The target is a DUF6455 family protein from Paracoccaceae.

Target sequence: MTHPLGDIRHHFMLSQSMAKVIGADLAHAVHEGRLSQQDWSDAVTRCRGCDWAQACEDWLVAQGEADAAAPATCANAALFRRLAS

Starting nanobody, numbered sequentially: QVQLVESGGGLVQAGGSLRLSCAASGFTSDDYNMYWYRQAPGKEREWVAAIQRSVGLSEYADSVKGRFTISRDNAKNTVYLQMNSLKPEDTAVYYCYVDDDGDYWGQGTQVTVSA

Backbone model:
Amino acid sequence: MTHPLGDIRHHFMLSQSMAKVIGADLAHAVHEGRLSQQDWSDAVTRCRGCDWAQACEDWLVAQGEADAAAPATCANAALFRRLAS
Amino acid sequence: QVQLVESGGGLVQAGGSLRLSCAASGFTSDDYNMYWYRQAPGKEREWVAAIQRSVGLSEYADSVKGRFTISRDNAKNTVYLQMNSLKPEDTAVYYCYVDDDGDYWGQGTQVTVSA
């Protein structure tokens, strides 16, 4: 990693927004036991290691509320794709 | 209109505990995050913890991780901050915050931790 980890609060919000854009229903996942608090904390940490925080945010704004395919650059793409299925 | 009302602040000795409450009203859904911030005298306001209101997923600033716990009671539209192992450095005005169709801040509640 070539820079310090991103801000926790910011990446908490980015990760939540990415889940919404991809159609990963976090409430449903938690209720079914498919996503734990630890899994979420790990996801936020992965997002904090991303070099594209600003570009990620710009991309999210551009998507609106449509179900989008997870971008290949998202550190949590595999997680959110699994939760959306 | 959204309203946020904090309570539970006070004076406590180092090592002690307090539980802050933030009662929210005026929201039409529970699809928003609630946040705790704090501001010590002469310092910038800093983020402390966040919780997704509907789901209960949360995160903490490193300085409070392991000592503070954010939780919510959806039936009462209330979010809590349980503060354990308090240190003098935790002395601040604590604010509840929501970013949902605008910035909403509570009035703040004073927490003072004496040595």

All structures here are computer models, and the binding outcomes drawn from them are predictions, not measurements.

## Trial 1

Problem: What does N33->L/L57->Y/D99->M, one substitution in each CDR, do to the starting nanobody?

Solution: Predicted binding is greatly reduced. Originally, N33 hydrogen-bonds to target Q16, L57 rests against target L26, V30 and W40, and D99 grazes target M13. The variant cannot be placed reliably, so its contacts offer no explanation. The starting design remains the template, the best design so far.

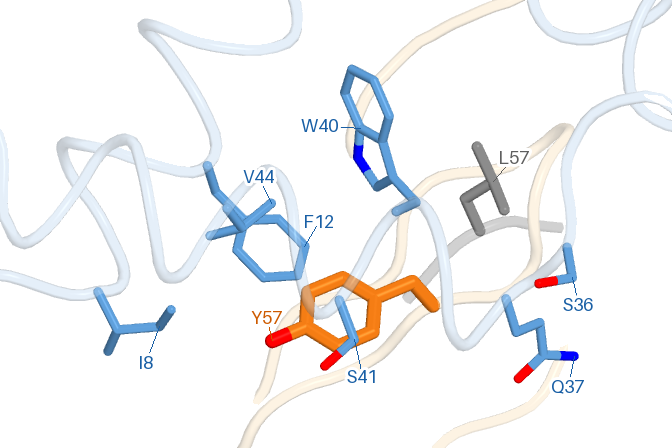
L57->Y near target F12, Q37 and W40, with the old side chain gray, the new one orange and target residues blue. In every panel, a dashed line is a polar contact in that particular model; the text follows the consensus of the predictions, so the two can differ.

## Trial 2

Problem: How does the template respond to D31->S/Y35->H/S58->M, in CDR1 and CDR2?

Solution: Predicted binding is essentially unchanged. S31 gives up a salt bridge to target K20, and H35 only brushes target R9, where tyrosine packed. M58 trades a hydrogen bond to target Q37 for packing but keeps the backbone bond. These losses may be minor or offset, and the template stays.

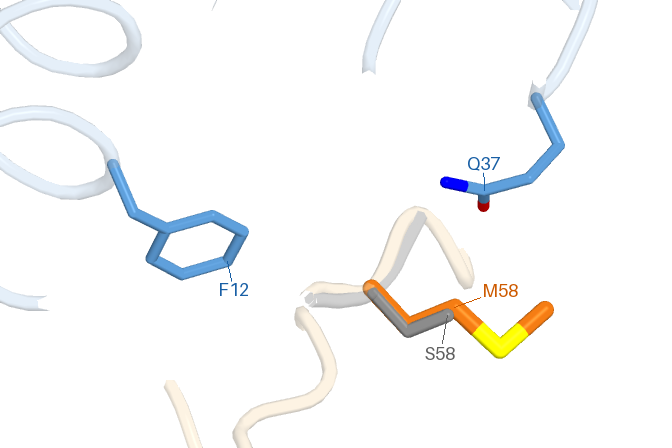
S58->M with target F12 and Q37.

## Trial 3

Problem: What follows from R53->V/E59->V/D103->E, in CDR2 and CDR3?

Solution: Predicted binding is improved, and this becomes the template. V59 loses glutamate's hydrogen bond to target S41 and its contact with target I8, but still meets target F12, S41 and V44. This largely nonpolar patch may prefer valine to a partly buried charge.

The longer E103 gains a salt bridge to target R9, which also gains a hydrogen bond from binder Y37. Position 53 has no lasting contact either way. No single substitution can be credited.

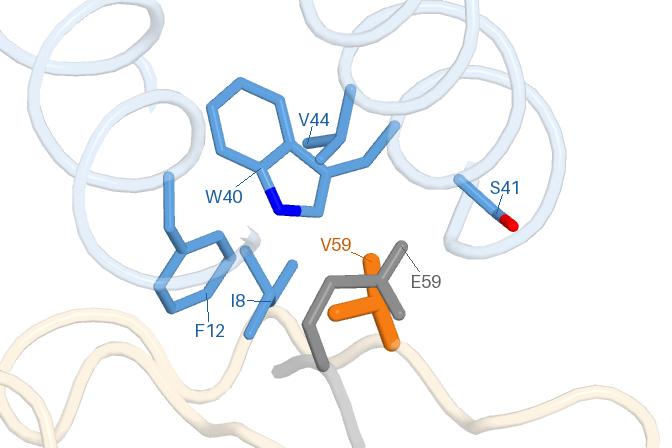
E59->V among target I8, F12, S41 and V44.

## Trial 4

Problem: How does Y35->W/L57->W/Y97->V, spanning all three CDRs, fare?

Solution: It is predicted to weaken binding severely and is dropped. In the template, both tyrosines lie against target R9, with Y97 also hydrogen-bonding to it. No dependable complex emerges for the variant. Valine cannot supply that side-chain bond, and the bulky tryptophans may crowd their sites.

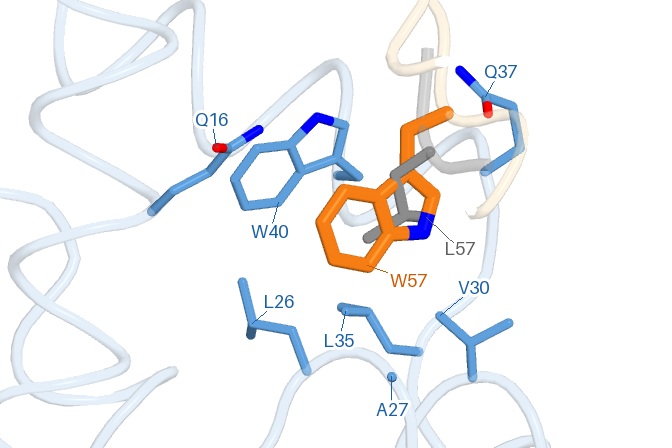
L57->W beside target L26, V30, L35 and W40.

## Trial 5

Problem: What is the effect of A50->V alone, in CDR2?

Solution: The substitution is predicted to strengthen binding. Alanine reaches only target F12, whereas valine touches both I8 and F12, so its two extra methyl groups probably fill spare room against this helix. Nearby, binder Y35 shifts from target F12 to I8, and binder Q52 gains a hydrogen bond to target Q16. V50 joins the template.

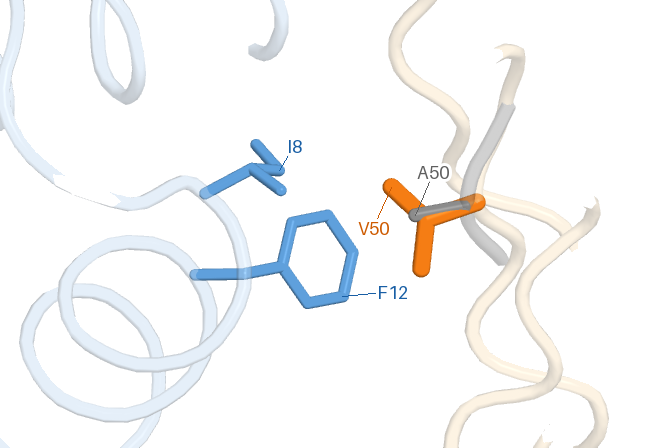
A50->V with target I8 and F12.

## Trial 6

Problem: What happens when Q52->D puts a negative charge in CDR2?

Solution: Predicted binding holds level. Like glutamine, aspartate lies against target F12 and hydrogen-bonds to target Q16, suggesting that either polar side chain can do this job. The template keeps Q52.

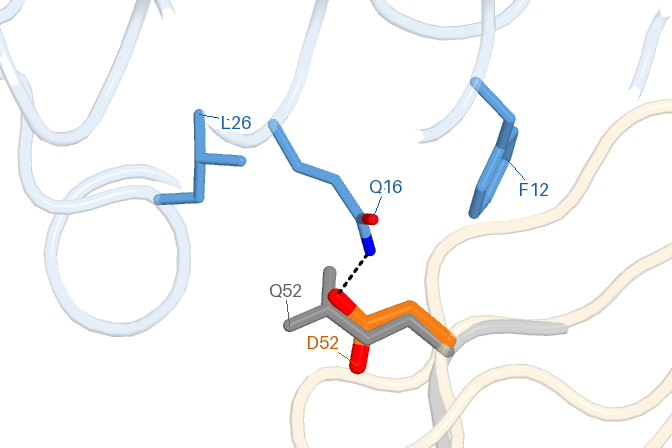
Q52->D near target F12, Q16 and L26.

## Trial 7

Problem: Does M34->L/Q52->D/S54->A, in CDR1 and CDR2, alter the prediction?

Solution: The combination is predicted to be harmless, with no gain to carry forward. D52 again preserves the contacts with target F12 and Q16, while positions 34 and 54 make no consistent contact before or after.

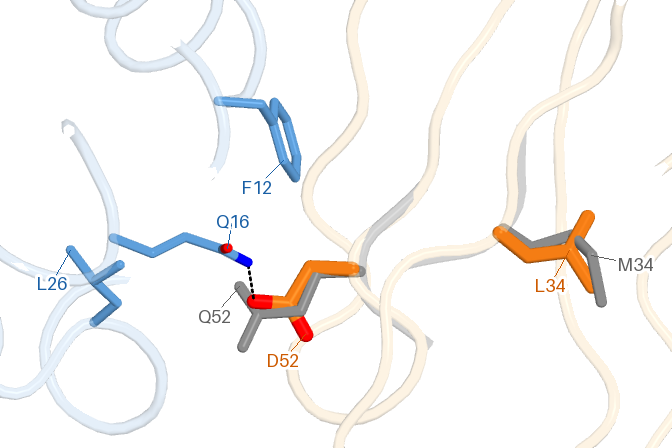
Q52->D and M34->L, with target F12, Q16 and L26.

## Trial 8

Problem: What comes of Q52->S/G56->T/L57->S, all in CDR2?

Solution: Predicted binding falls sharply, and the template stands. The variant has no trustworthy placement, so the cause is uncertain. Serine may be too small and polar to replace L57 against target L26, V30, L35 and W40. Threonine could also strain the backbone where G56 hydrogen-bonds to target Q37, and S52 may not reach target Q16.

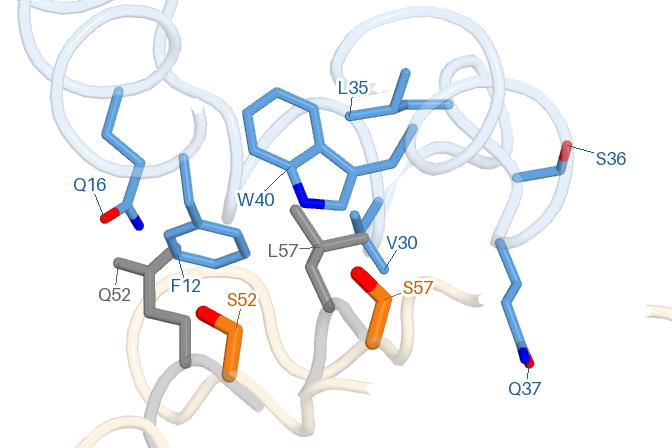
L57->S and Q52->S, with target F12, Q16, V30 and W40.

## Trial 9

Problem: What does an aromatic ring in CDR3, through D100->Y, do?

Solution: It leaves predicted binding about the same. Neither residue settles against the target, so the ring apparently finds no partner. D100 is retained.

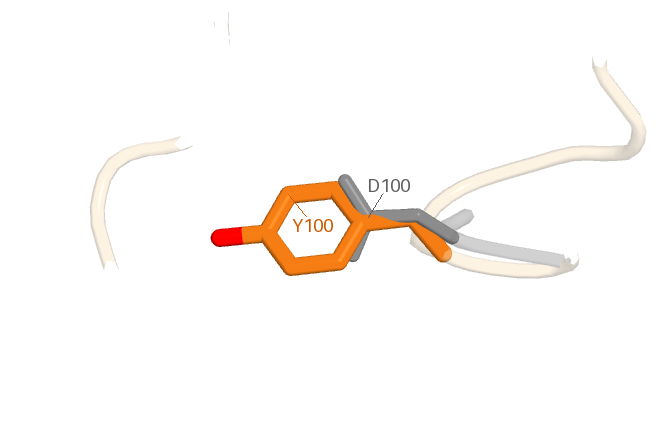
D100->Y, with no target residue close enough to draw.

## Trial 10

Problem: How does M34->L in CDR1 behave by itself?

Solution: The swap is predicted to be neutral and is not adopted. Although binder neighbours N33 and Y35 touch the target, neither hydrophobic residue at 34 does so steadily.

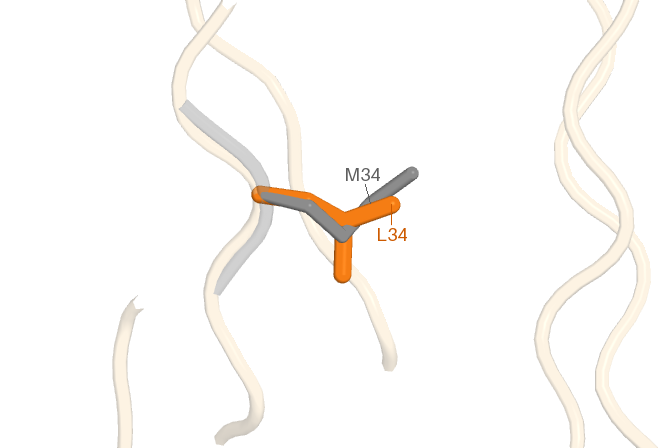
M34->L, with no target residue near enough to show.

## Trial 11

Problem: Does removing a CDR2 hydroxyl with S54->A matter?

Solution: Predicted binding is effectively unchanged. Serine has no stable target contact to lose, and alanine adds none. The template keeps S54.

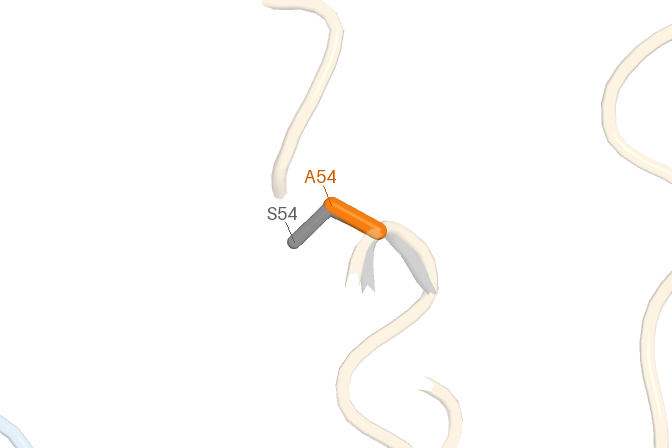
S54->A, with no target residue in drawing range.

## Trial 12

Problem: What happens when E103->G removes a CDR3 side chain?

Solution: The loss is predicted to be harmless. In the current template, E103 only skims target R9, and glycine makes no regular contact. The salt bridge seen in trial 3 therefore seems dispensable, though E103 stays.

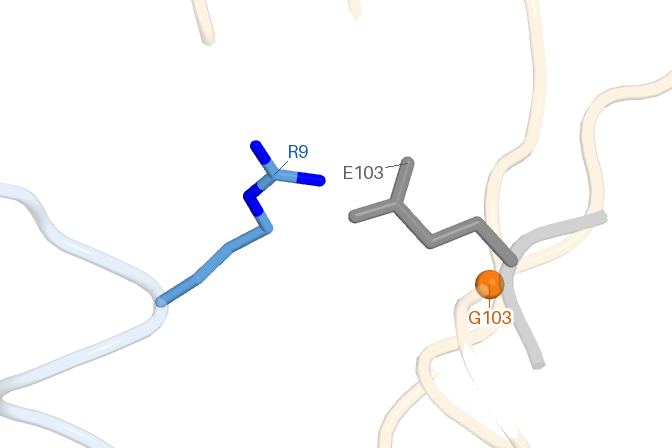
E103->G beside target R9.

## Trial 13

Problem: Where does V50->A/Q52->D/V59->E, within CDR2, leave the design?

Solution: Predicted binding is reduced, so the template is kept. A50 loses target I8, and D52 keeps its bond to target Q16 but leaves F12. E59 regains the hydrogen bond to target S41 while returning a charge to the nonpolar patch. Since D52 alone is tolerated, the two reversions are the likelier causes.

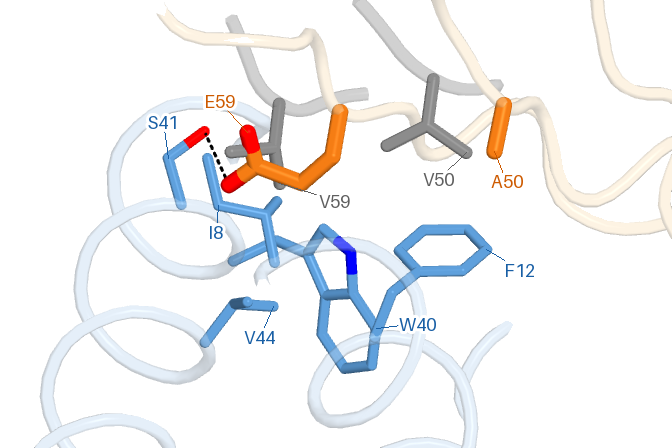
V59->E and V50->A, with target I8, F12, S41 and V44.

## Trial 14

Problem: What is the result of N33->D/Y35->H/L57->E, in CDR1 and CDR2?

Solution: The set is predicted to be very harmful and is discarded. In the template, N33 meets target F12 and Q16, and Y35 meets target I8 and R9. The variant yields no credible complex to compare. Burying glutamate among L57's hydrophobic partners is plausibly costly, though the other substitutions may contribute.

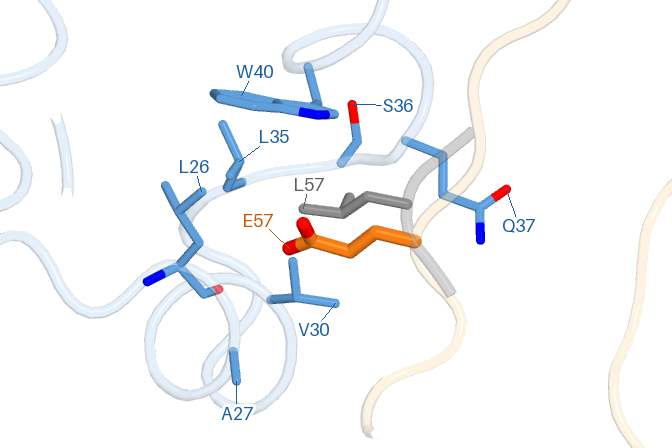
L57->E among target L26, V30, L35 and W40.

## Trial 15

Problem: What does L57->S in CDR2 do on its own?

Solution: It greatly reduces predicted binding, and L57 stays. Leucine nestles among target L26, V30, L35 and W40, whereas serine makes only glancing contact with target F12, Q37 and W40. The nanobody shifts, and its Y35 loses target I8 and R9. This isolates position 57 and suggests that its hydrophobic packing anchors the wider interface.

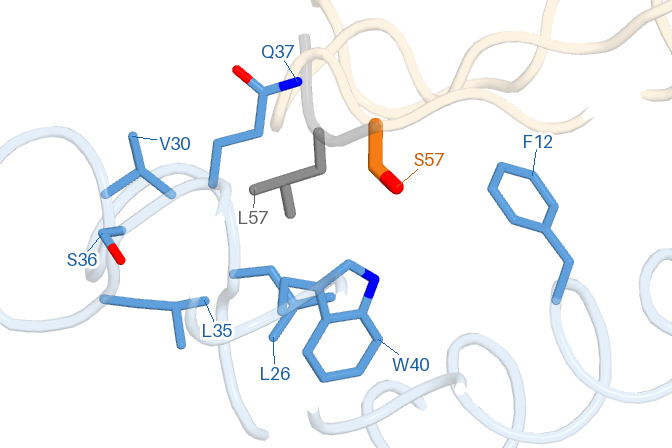
L57->S with target L26, V30, L35 and W40.

## Trial 16

Problem: How does V59->E/D100->Y/E103->D, in CDR2 and CDR3, compare with the template?

Solution: It is predicted to weaken binding and is not kept. E59 adds contacts with target I8 and S41, but binder Y35 and V50 both lose I8. Neither Y100 nor D103 holds a target contact. Because single substitutions at 100 and 103 are tolerated, glutamate at 59 is the main suspect, despite its added hydrogen bond.

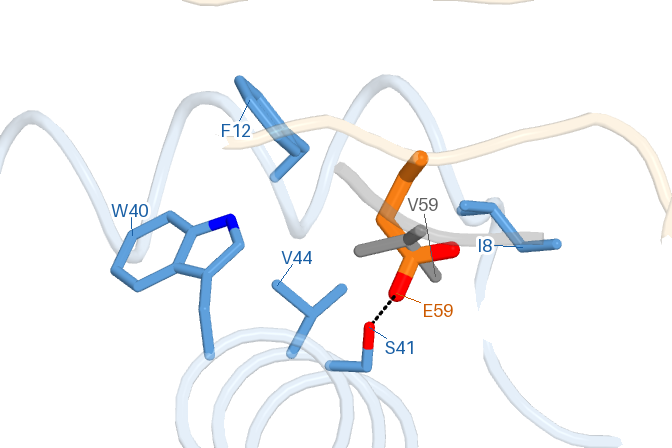
V59->E near target I8, F12, S41 and V44.

## Trial 17

Problem: What does N33->G/V50->F/L57->Y, in CDR1 and CDR2, bring?

Solution: Predicted binding drops steeply, leaving the template in place. With no reliable arrangement for the variant, reasons are tentative. Glycine removes the side chain that meets target F12 and Q16, and aromatic rings may overfill the spaces that V50 and L57 occupy.

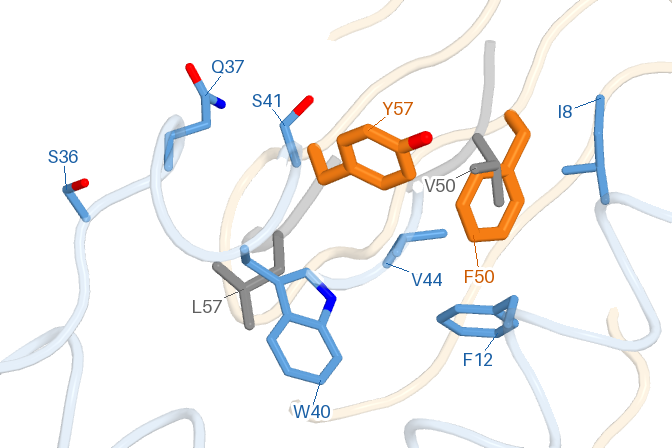
L57->Y and V50->F, with target I8, F12, W40 and V44.

## What the predictions favor

The best design comes from trial 5 and carries A50->V/R53->V/E59->V/D103->E. Its predicted binding is much improved over the start, with moderate confidence in the modelled interface.

Final sequence: QVQLVESGGGLVQAGGSLRLSCAASGFTSDDYNMYWYRQAPGKEREWVAVIQVSVGLSVYADSVKGRFTISRDNAKNTVYLQMNSLKPEDTAVYYCYVDDDGEYWGQGTQVTVSA

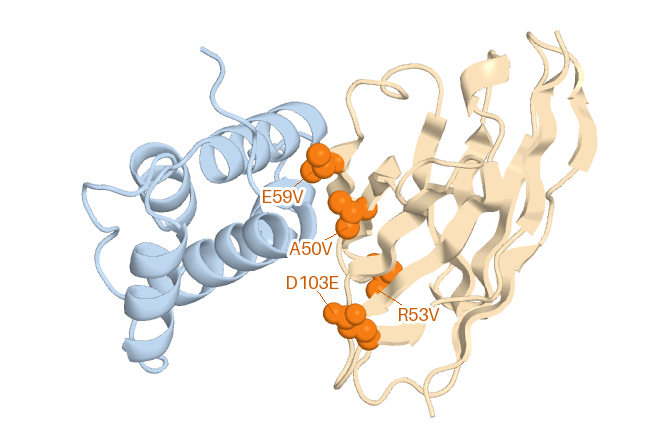
The final complex, with the target pale blue, the binder pale orange and side chains that differ from the start as orange spheres.

The predictions favor a CDR2 core of modestly sized aliphatic side chains: leucine at 57 against target L26, V30, L35 and W40, valine at 50 against target I8 and F12, and valine at 59 against target F12 and V44. Single substitutions support the first two, while the third is inferred from combinations.

Polar contacts surround this core. Binder N33 and either glutamine or aspartate at 52 hydrogen-bond to target Q16, binder Y37 and Y97 to target R9, and the backbone of binder G56 and S58 to target Q37. Binder positions 34, 54, 100 and 103 tolerate the single substitutions tried.

Above all, the predictions favor keeping L57: serine alone is very harmful in the models, as is every combination placing a charge or an aromatic ring there. They also argue against shrinking V50 to alanine and, less directly, against glutamate at 59.